# Designing a minibinder against riboflavin synthase

The target was riboflavin synthase from Acidobacteriota.

Target sequence: MFTGLIEATGQVEAMSASATGGRLRVQTPFAADLQPGDSVAVNGVCLTAVEVDRDGFAADVAPVTLGVTALGDLVPGRRVNLERAVRADTRIGGHFVLGHIDATGRIVELRQDGEAWRLVVAMPESMAALVIPKGSIAIDGISLTVAAIDGLQVVAQIIPFTFAHTTLAAAAAGDRVNLEFDVLGKYVLRAMDVRGVNAASCLPGL

Starting binder sequence: SIKVELYFRGRVYVYEFELDDNNLTLLSFKEEPVENFEEYFDIEDLDEDLLGIRVIFDGGETFTFIYDFAAN

Backbone model:
Amino acid sequence: MFTGLIEATGQVEAMSASATGGRLRVQTPFAADLQPGDSVAVNGVCLTAVEVDRDGFAADVAPVTLGVTALGDLVPGRRVNLERAVRADTRIGGHFVLGHIDATGRIVELRQDGEAWRLVVAMPESMAALVIPKGSIAIDGISLTVAAIDGLQVVAQIIPFTFAHTTLAAAAAGDRVNLEFDVLGKYVLRAMDVRGVNAASCLPGL
Amino acid sequence: SIKVELYFRGRVYVYEFELDDNNLTLLSFKEEPVENFEEYFDIEDLDEDLLGIRVIFDGGETFTFIYDFAAN
Repeated sequence: MFTGLIEATGQVEAMSASATGGRLRVQTPFAADLQPGDSVAVNGVCLTAVEVDRDGFAADVAPVTLGVTALGDLVPGRRVNLERAVRADTRIGGHFVLGHIDATGRIVELRQDGEAWRLVVAMPESMAALVIPKGSIAIDGISLTVAAIDGLQVVAQIIPFTFAHTTLAAAAAGDRVNLEFDVLGKYVLRAMDVRGVNAASCLPGL
Repeated sequence: SIKVELYFRGRVYVYEFELDDNNLTLLSFKEEPVENFEEYFDIEDLDEDLLGIRVIFDGGETFTFIYDFAAN
């Protein structure tokens, strides 16, 4: 479980892939606080630190995770958003972020708008029902408020602190990003589906 | 409207939504004491790795779900 409040950016040291998955090595400023077995979100992807040294950690990446995320695009020198899993006493400052990516999207526009920034991301058509106006979305693990929806484009406003302290500071139009839609929307839709099945299959005298 | 109640690690989070033709819009959010919600979740000792989710429709029809981080 994560919050989408990015703790730090890290730097990709190595990314390799094979038929059985990938291995990612990341340099992080909080390496001293990590232990093997800890969960870390990397651009919103929940990974397990299997090796930890003084400069960073290594994680294995499942083949399915490589297929559904932008992690396979990572090359040495690329910066990534990092968040450690919530502690028992952590208050949820952003929203409930599982670290399970639903799809990738693409940055359509990232431009300064006064002191803030306007981010526009294109999403797959299959995901449109999961976007909640005025609710939350995680983009590369960053908890953002959905300011507007225009067709398959999600619009978020980015405060200067978030821009400066995340990978957004180096992002550009055309960049592929990880998308996780709000768990609230997923379970409301699931409840509607179950409700529809129950209504259609209701037996007399139940 | 639709109400969603999330239980996580001894806290309850309450969301209200407007549903309009497959679109949810968030109307309000608040955190509430867990004591107000003990009757809604059957699991007396929800594990720290569990997220309890209750969806409540107008008229009181209710659906309850549990998400297990360790299993997923």

All structures and binding outcomes described here were predicted by computation, and none was measured in an experiment.

## 1. Asn22Val and Glu61Tyr

Asn22Val with Glu61Tyr made the binder inferior in predicted binding to the starting sequence, which remained the working design, meaning the best so far. The binder's Glu61, on strand 5, had formed a salt bridge with target Arg195, whereas the uncharged tyrosine found no lasting partner. Loop position 22 made no steady contact with either side chain. The lost charge pair was therefore the likelier cause, although the replacements were not tested separately.

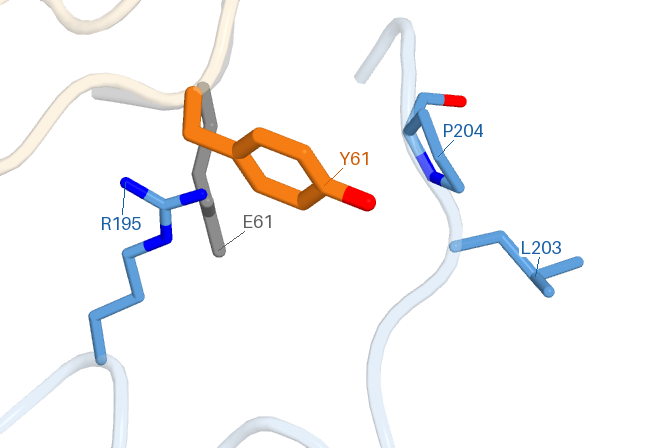
Glu61Tyr near target Arg195, Leu203 and Pro204, with the old side chain in gray, the new one in orange and target residues in blue. Only one of the repeated predictions is pictured each time, with dashes for its possible hydrogen bonds; only those that persist from model to model count as bonds in the text.

## 2. Tyr13Phe and Tyr67Phe

When the binder carried Tyr13Phe and Tyr67Phe, its computed affinity held steady, and neither was kept. Each replacement removed a hydroxyl but preserved the ring. On strand 2, Phe13 still lay against target Ile92 and Phe96. On strand 5, Phe67 lost the hydrogen bond to target His100, stayed on Leu98 and reached Tyr187, a nonpolar gain that may have offset the polar loss.

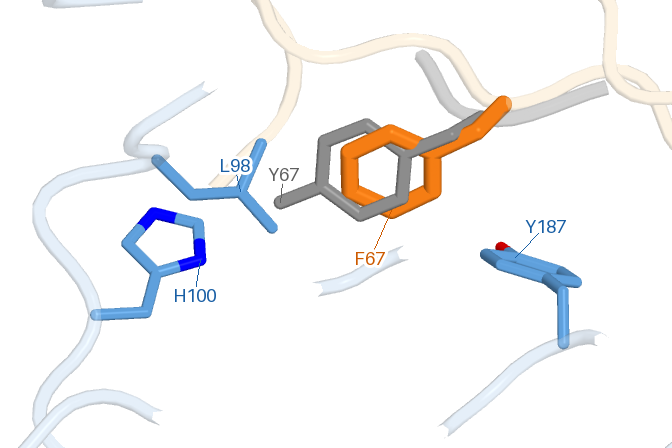
Tyr67Phe beside target Leu98, His100 and Tyr187.

## 3. Leu24Val and Ile53Met

The Leu24Val and Ile53Met variant was predicted to be a much weaker binder than the working design and was discarded. Leu24, on binder strand 3, had rested on the target's helical Val188, but the shorter valine only grazed target Ile132 and Pro133. Binder Ile2 also lost Val188, while Met53 on strand 4 preserved the contact with target Tyr187. This suggested poorer packing around Val188, without clearing the methionine.

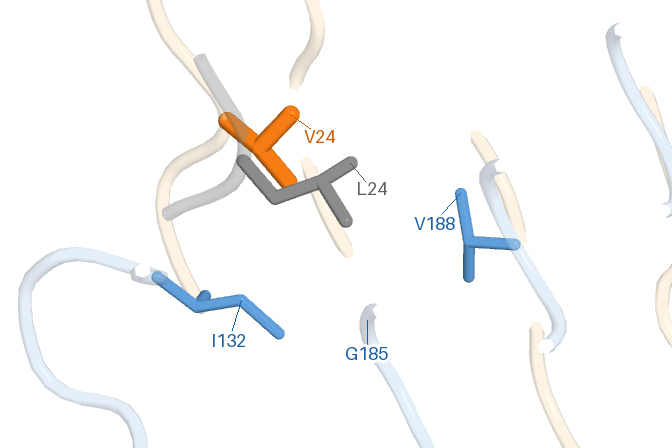
Leu24Val with target Ile132, Gly185 and Val188.

## 4. Arg9Met and Val55Trp

Set against the working design, the Arg9Met and Val55Trp variant was modelled as a far weaker binder and was dropped. The binder's loop residue Arg9 had hydrogen-bonded to the backbone of target Val86 and Arg87, and its Val55, on strand 4, had fitted against target Val188 and Ala191. The variant could not be placed reliably, so its contacts were unknown. Tryptophan may have been too bulky for a site so close to the target helix.

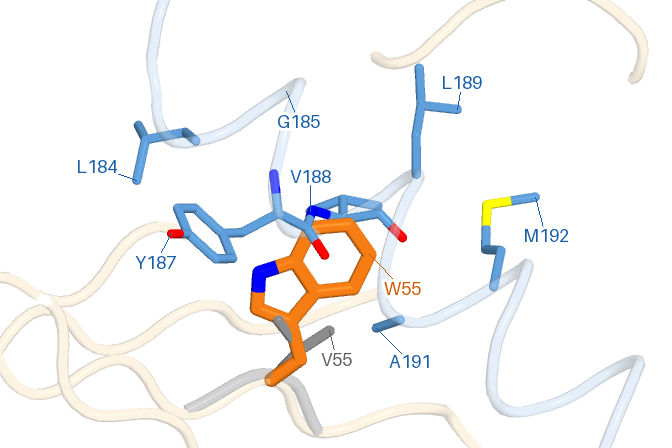
Val55Trp laid onto the earlier design's pose, among target residues including Tyr187, Val188, Ala191 and Met192.

## 5. Arg9Met and Phe17Leu

With Arg9Met and Phe17Leu, the modelled complex seemed much more tightly bound, and both entered the working design. Binder Met9 gave up arginine's hydrogen bonds but stayed against target Ala88. Leu17, on strand 2, kept target Ile132 and lost Leu184, while binder Val55 gained target Tyr187.

These contacts did not readily explain so large a gain. Removing a positive charge near target Arg87 may have helped, as may a smaller side chain at position 17, but neither was isolated. The result did point to Val55Trp as the likely problem in design 4.

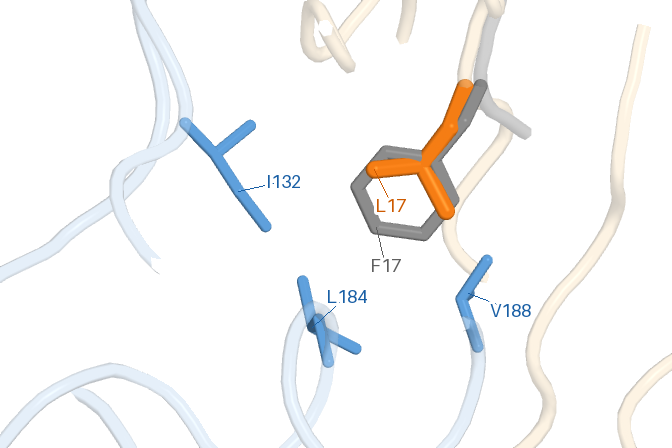
Phe17Leu near target Ile132, Leu184 and Val188.

## 6. Phe57Tyr and Phe65Met

In predicted binding, Phe57Tyr with Phe65Met made the binder far inferior to the working design, and both were rejected. Tyr57, on strand 4, still met target Ala191 and Arg195 but exchanged packing against Met192 for a hydrogen bond to its backbone. Met65, on strand 5, held target Tyr187 but lost Arg190 and Ala191. Either replacement could have hurt by thinning the nonpolar cover over this helix.

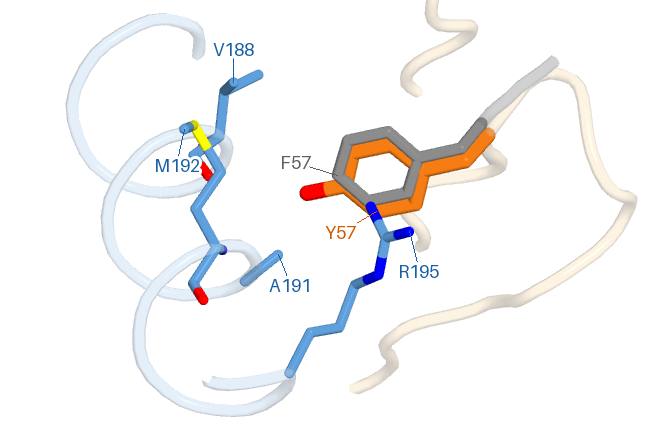
Phe57Tyr with target Val188, Ala191, Met192 and Arg195.

## 7. Phe8Trp

When the binder carried Phe8Trp, its predicted affinity rose, and this became the working design. Phe8, on strand 1, had touched target Met1, Val86 and Phe96. Tryptophan retained these and extended to Arg87, Ala88, Thr90 and Ile92, so its larger ring system probably filled the space among the target's loops more completely. Elsewhere, binder Leu17 shifted from target Ile132 to Leu184.

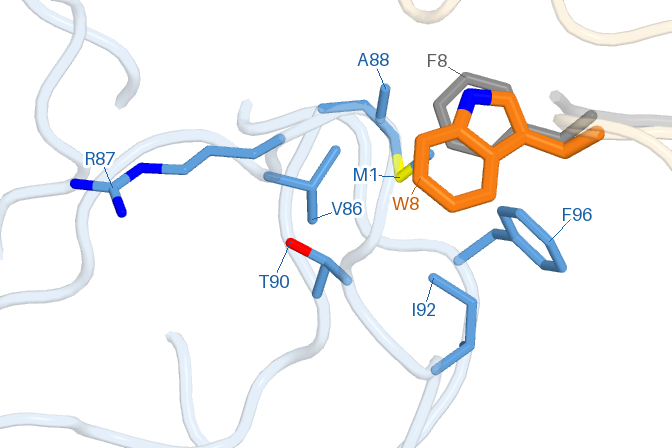
Phe8Trp among target Met1, Val86, Arg87, Ala88, Thr90, Ile92 and Phe96.

## 8. Leu19Ile and Leu24Asp

The Leu19Ile and Leu24Asp variant was computed to bind far more weakly than the working design and was set aside. Binder Leu24 had lain against target Ile132 and Val188, whereas aspartate made no stable contact. A carboxylate is costly to bury against nonpolar groups, which plausibly contributed. Position 19, on strand 2, also switched from target Met192 to Leu203 and may have shared the blame.

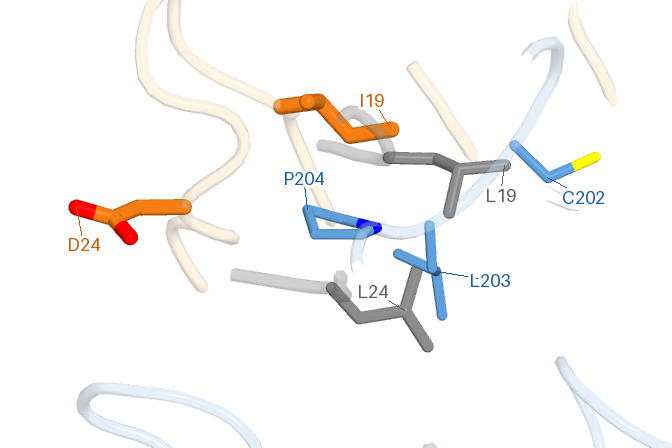
Leu24Asp and Leu19Ile, with the old binder laid onto the new pose and target Cys202, Leu203 and Pro204 drawn.

## 9. Tyr13Ile and Phe63Tyr

Compared with the working design, the Tyr13Ile and Phe63Tyr variant was a weaker binder in the prediction and was not kept. Binder Ile13 touched target Phe96 but no longer Ile92, which both tyrosine and phenylalanine had reached. Tyr63, on strand 5, retained target Ala191, Val194 and Arg195. Losing the ring at position 13 was the more visible change, though the added hydroxyl could also have carried a cost.

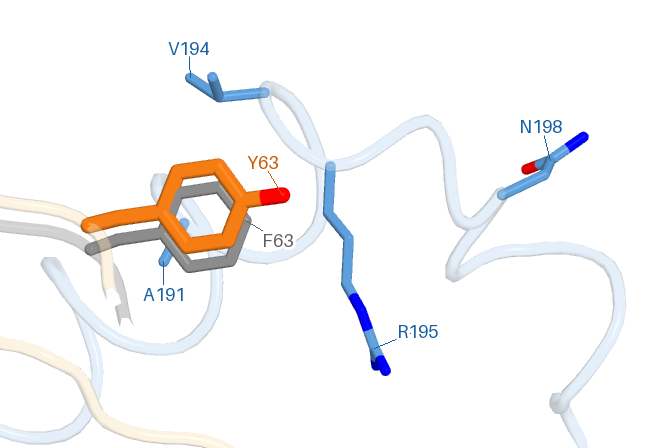
Phe63Tyr beside target Ala191, Val194, Arg195 and Asn198.

## 10. Ala71Asp

With Ala71Asp, the predicted complex seemed just as tightly bound, and the working design kept alanine. Neither residue, in the loop at the binder's C-terminal end, engaged the target consistently. The new charge presumably stayed in water, where it mattered little.

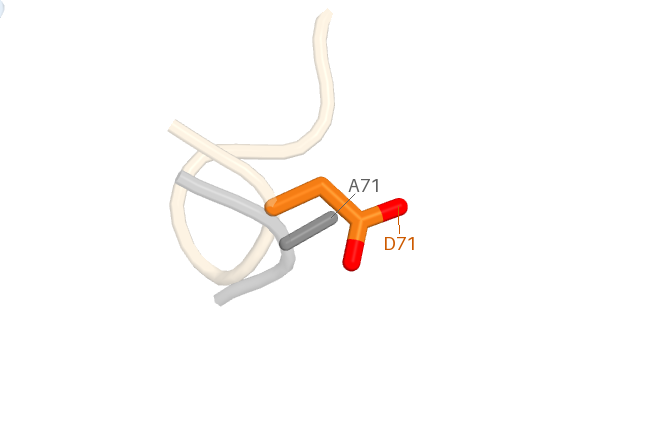
Ala71Asp, with no target residue near enough to be drawn.

## 11. Glu48Pro

Glu48Pro left the binder on par with the working design in expected binding and was not adopted. Glutamate and proline alike only brushed target Ala88. Proline restricts the backbone, but this binder loop apparently tolerated both that and the loss of charge.

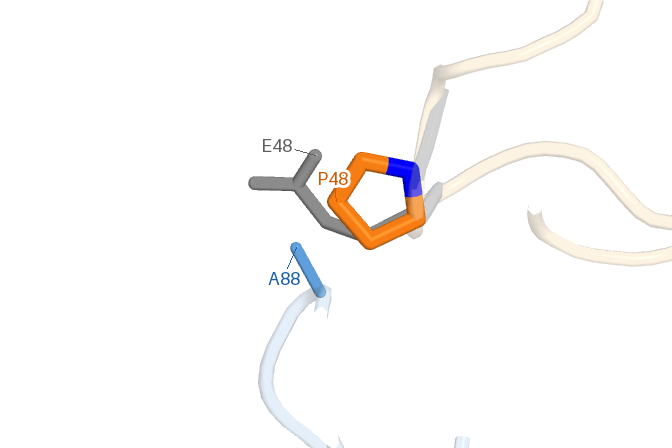
Glu48Pro near target Ala88.

## 12. Leu26Thr

When the binder carried Leu26Thr, its computed affinity fell, so leucine stayed. Leu26, on strand 3, had made a backbone-to-backbone hydrogen bond with target Pro133 while leaning on Lys134 and Gly135. Threonine maintained none of this. It has the same backbone groups, so leucine's side chain probably helped hold them in position to bond.

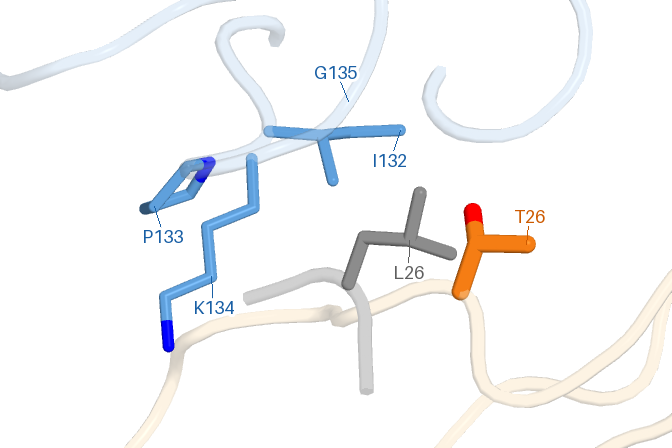
Leu26Thr with target Ile132, Pro133, Lys134 and Gly135.

## 13. Leu26Phe and Phe69Val

The Leu26Phe and Phe69Val variant was a weaker predicted binder than the working design and was discarded. Binder Phe26 preserved leucine's contacts, including the backbone hydrogen bond. In the binder's terminal loop, Val69 kept target Met1 but fell short of Leu98, and binder Trp8 also lost target Thr90. The contacts cast more suspicion on the smaller residue at position 69, without showing that Phe26 was harmless.

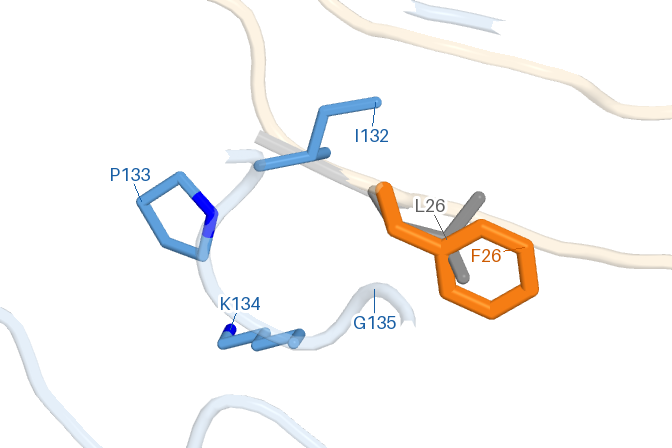
Leu26Phe beside target Ile132, Pro133, Lys134 and Gly135.

## 14. Leu6Val and Phe65Tyr

Set against the working design, the Leu6Val and Phe65Tyr variant was predicted to bind more weakly and was dropped. Leu6, on binder strand 1, had spanned target Phe96, Val183 and Leu184, while the shorter valine reached only Phe96. Binder Tyr65 still covered target Tyr187, Arg190 and Ala191. The lost reach from target loop to helix thus seemed the likelier cause.

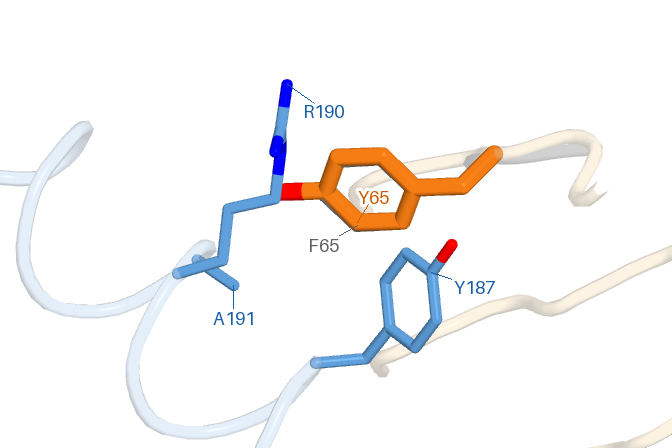
Phe65Tyr with target Tyr187, Arg190 and Ala191.

## 15. Trp8Val and Leu26Trp

With Trp8Val and Leu26Trp, the modelled complex seemed far more loosely bound, and neither was retained. Of the broad target patch around binder Trp8, valine touched only Phe96. Binder Trp26 lost the hydrogen bond to target Pro133 and merely skimmed that residue, Lys134 and Leu184. Too little bulk at one site and too much at the other may both have counted.

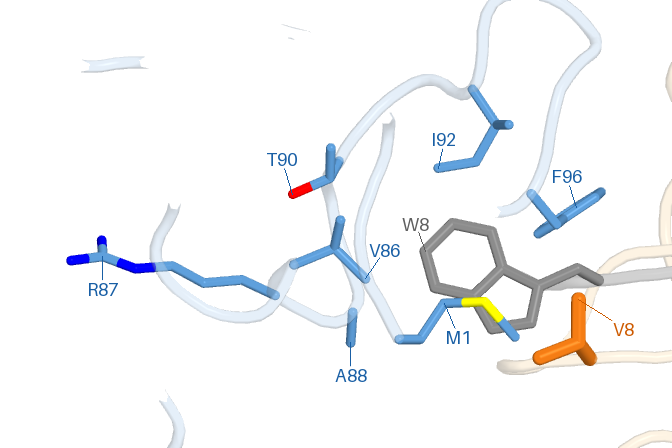
Trp8Val among target residues including Met1, Val86, Ile92 and Phe96.

## 16. Trp8Ile and Leu24Thr

In computed binding, Trp8Ile with Leu24Thr made the binder far inferior to the working design, which stayed unchanged. Binder Ile8 held target Met1 and Phe96 but lost the loop contacts from Val86 to Ile92. Binder Thr24 made only glancing contact around target Ile132 and Val188. The effects could not be separated, but both fitted a need for nonpolar side chains with enough reach.

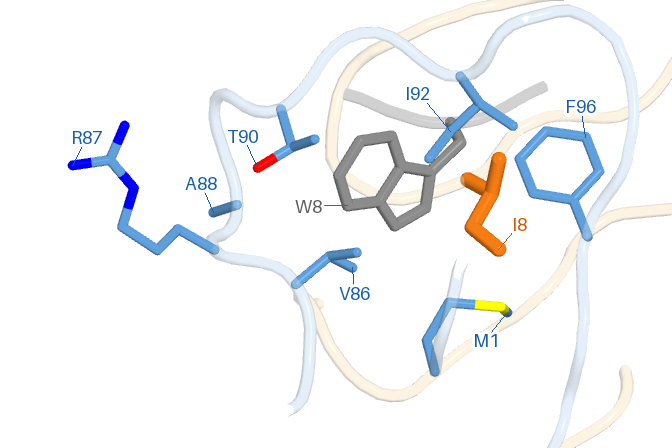
Trp8Ile with target residues including Met1, Val86, Ala88 and Phe96.

## 17. Phe65Tyr

When the binder carried Phe65Tyr alone, its predicted affinity held steady, and phenylalanine was kept. The tyrosine ring stayed on target Tyr187 and Arg190, though it lost Ala191. Since this replacement was tolerated by itself, Leu6Val probably accounted for the decline in design 14.

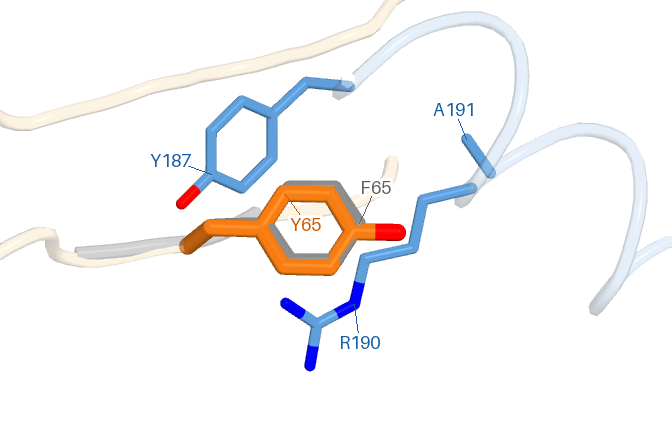
Phe65Tyr beside target Tyr187, Arg190 and Ala191.

## 18. Leu51Tyr

The Leu51Tyr variant was modelled as a weaker binder than the working design and was rejected. Leu51, on strand 4, had sat against target Phe96, whereas tyrosine met Leu98 instead. Binder Leu6 lost target Val183 and Leu184, and binder Leu17 also lost Leu184, suggesting that the larger ring disturbed the fit elsewhere on the sheet.

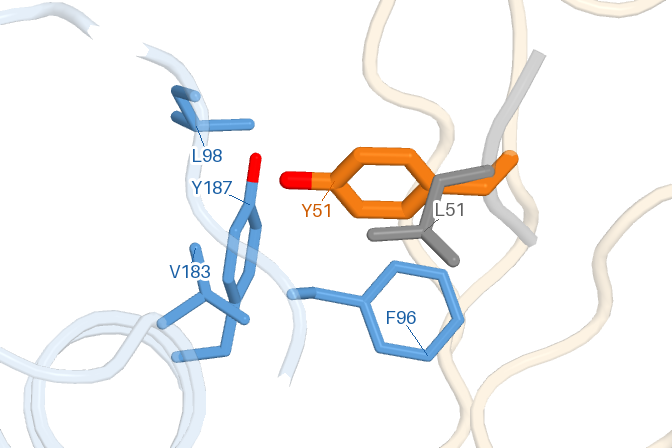
Leu51Tyr with target Phe96, Leu98, Val183 and Tyr187.

## The resulting binder

The best overall was design 7, carrying Phe8Trp, Arg9Met and Phe17Leu. It was predicted to bind far better than the starting sequence, with a confidently modelled interface.

Final binder sequence: SIKVELYWMGRVYVYELELDDNNLTLLSFKEEPVENFEEYFDIEDLDEDLLGIRVIFDGGETFTFIYDFAAN

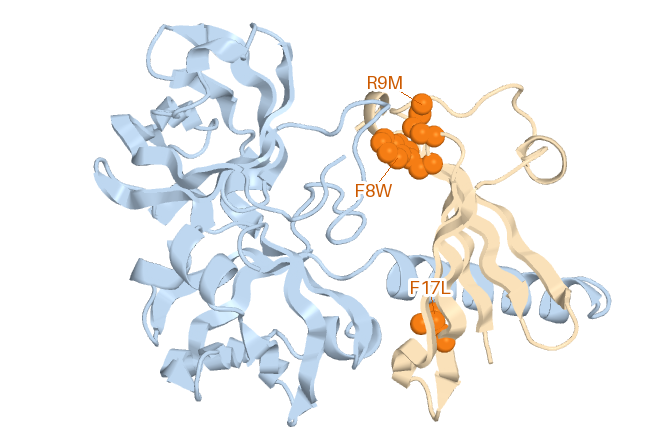
The whole final complex, with the target in pale blue, the binder in pale orange and side chains that differ from the start as orange spheres.

## What this target wanted from a binder

The predictions favored a broad, mostly nonpolar sheet face. Against the target's loops, they favored tryptophan at binder position 8, the only replacement to help on its own. They also supported leucine at 51 beside target Phe96 and, less directly, leucine at 6, an aromatic ring at 13 and phenylalanine at 69. Binder Met9 and Leu17 were favored as a pair.

Along the target helix from Val183 to Arg195, the favored binder had Leu24, a compact Val55, Phe57, phenylalanine or tyrosine at 65, and Glu61 opposite target Arg195, though most of this evidence came from paired replacements. Leucine at binder position 26 supported the backbone hydrogen bond to target Pro133.

Replacements at binder loop positions 48 and 71 offered no predicted gain. The predictions argued against designs that shrank positions 6 or 8, put a shorter or polar residue at 24, used threonine or tryptophan at 26, removed the charge at 61, or placed large aromatic rings at 51 or 55.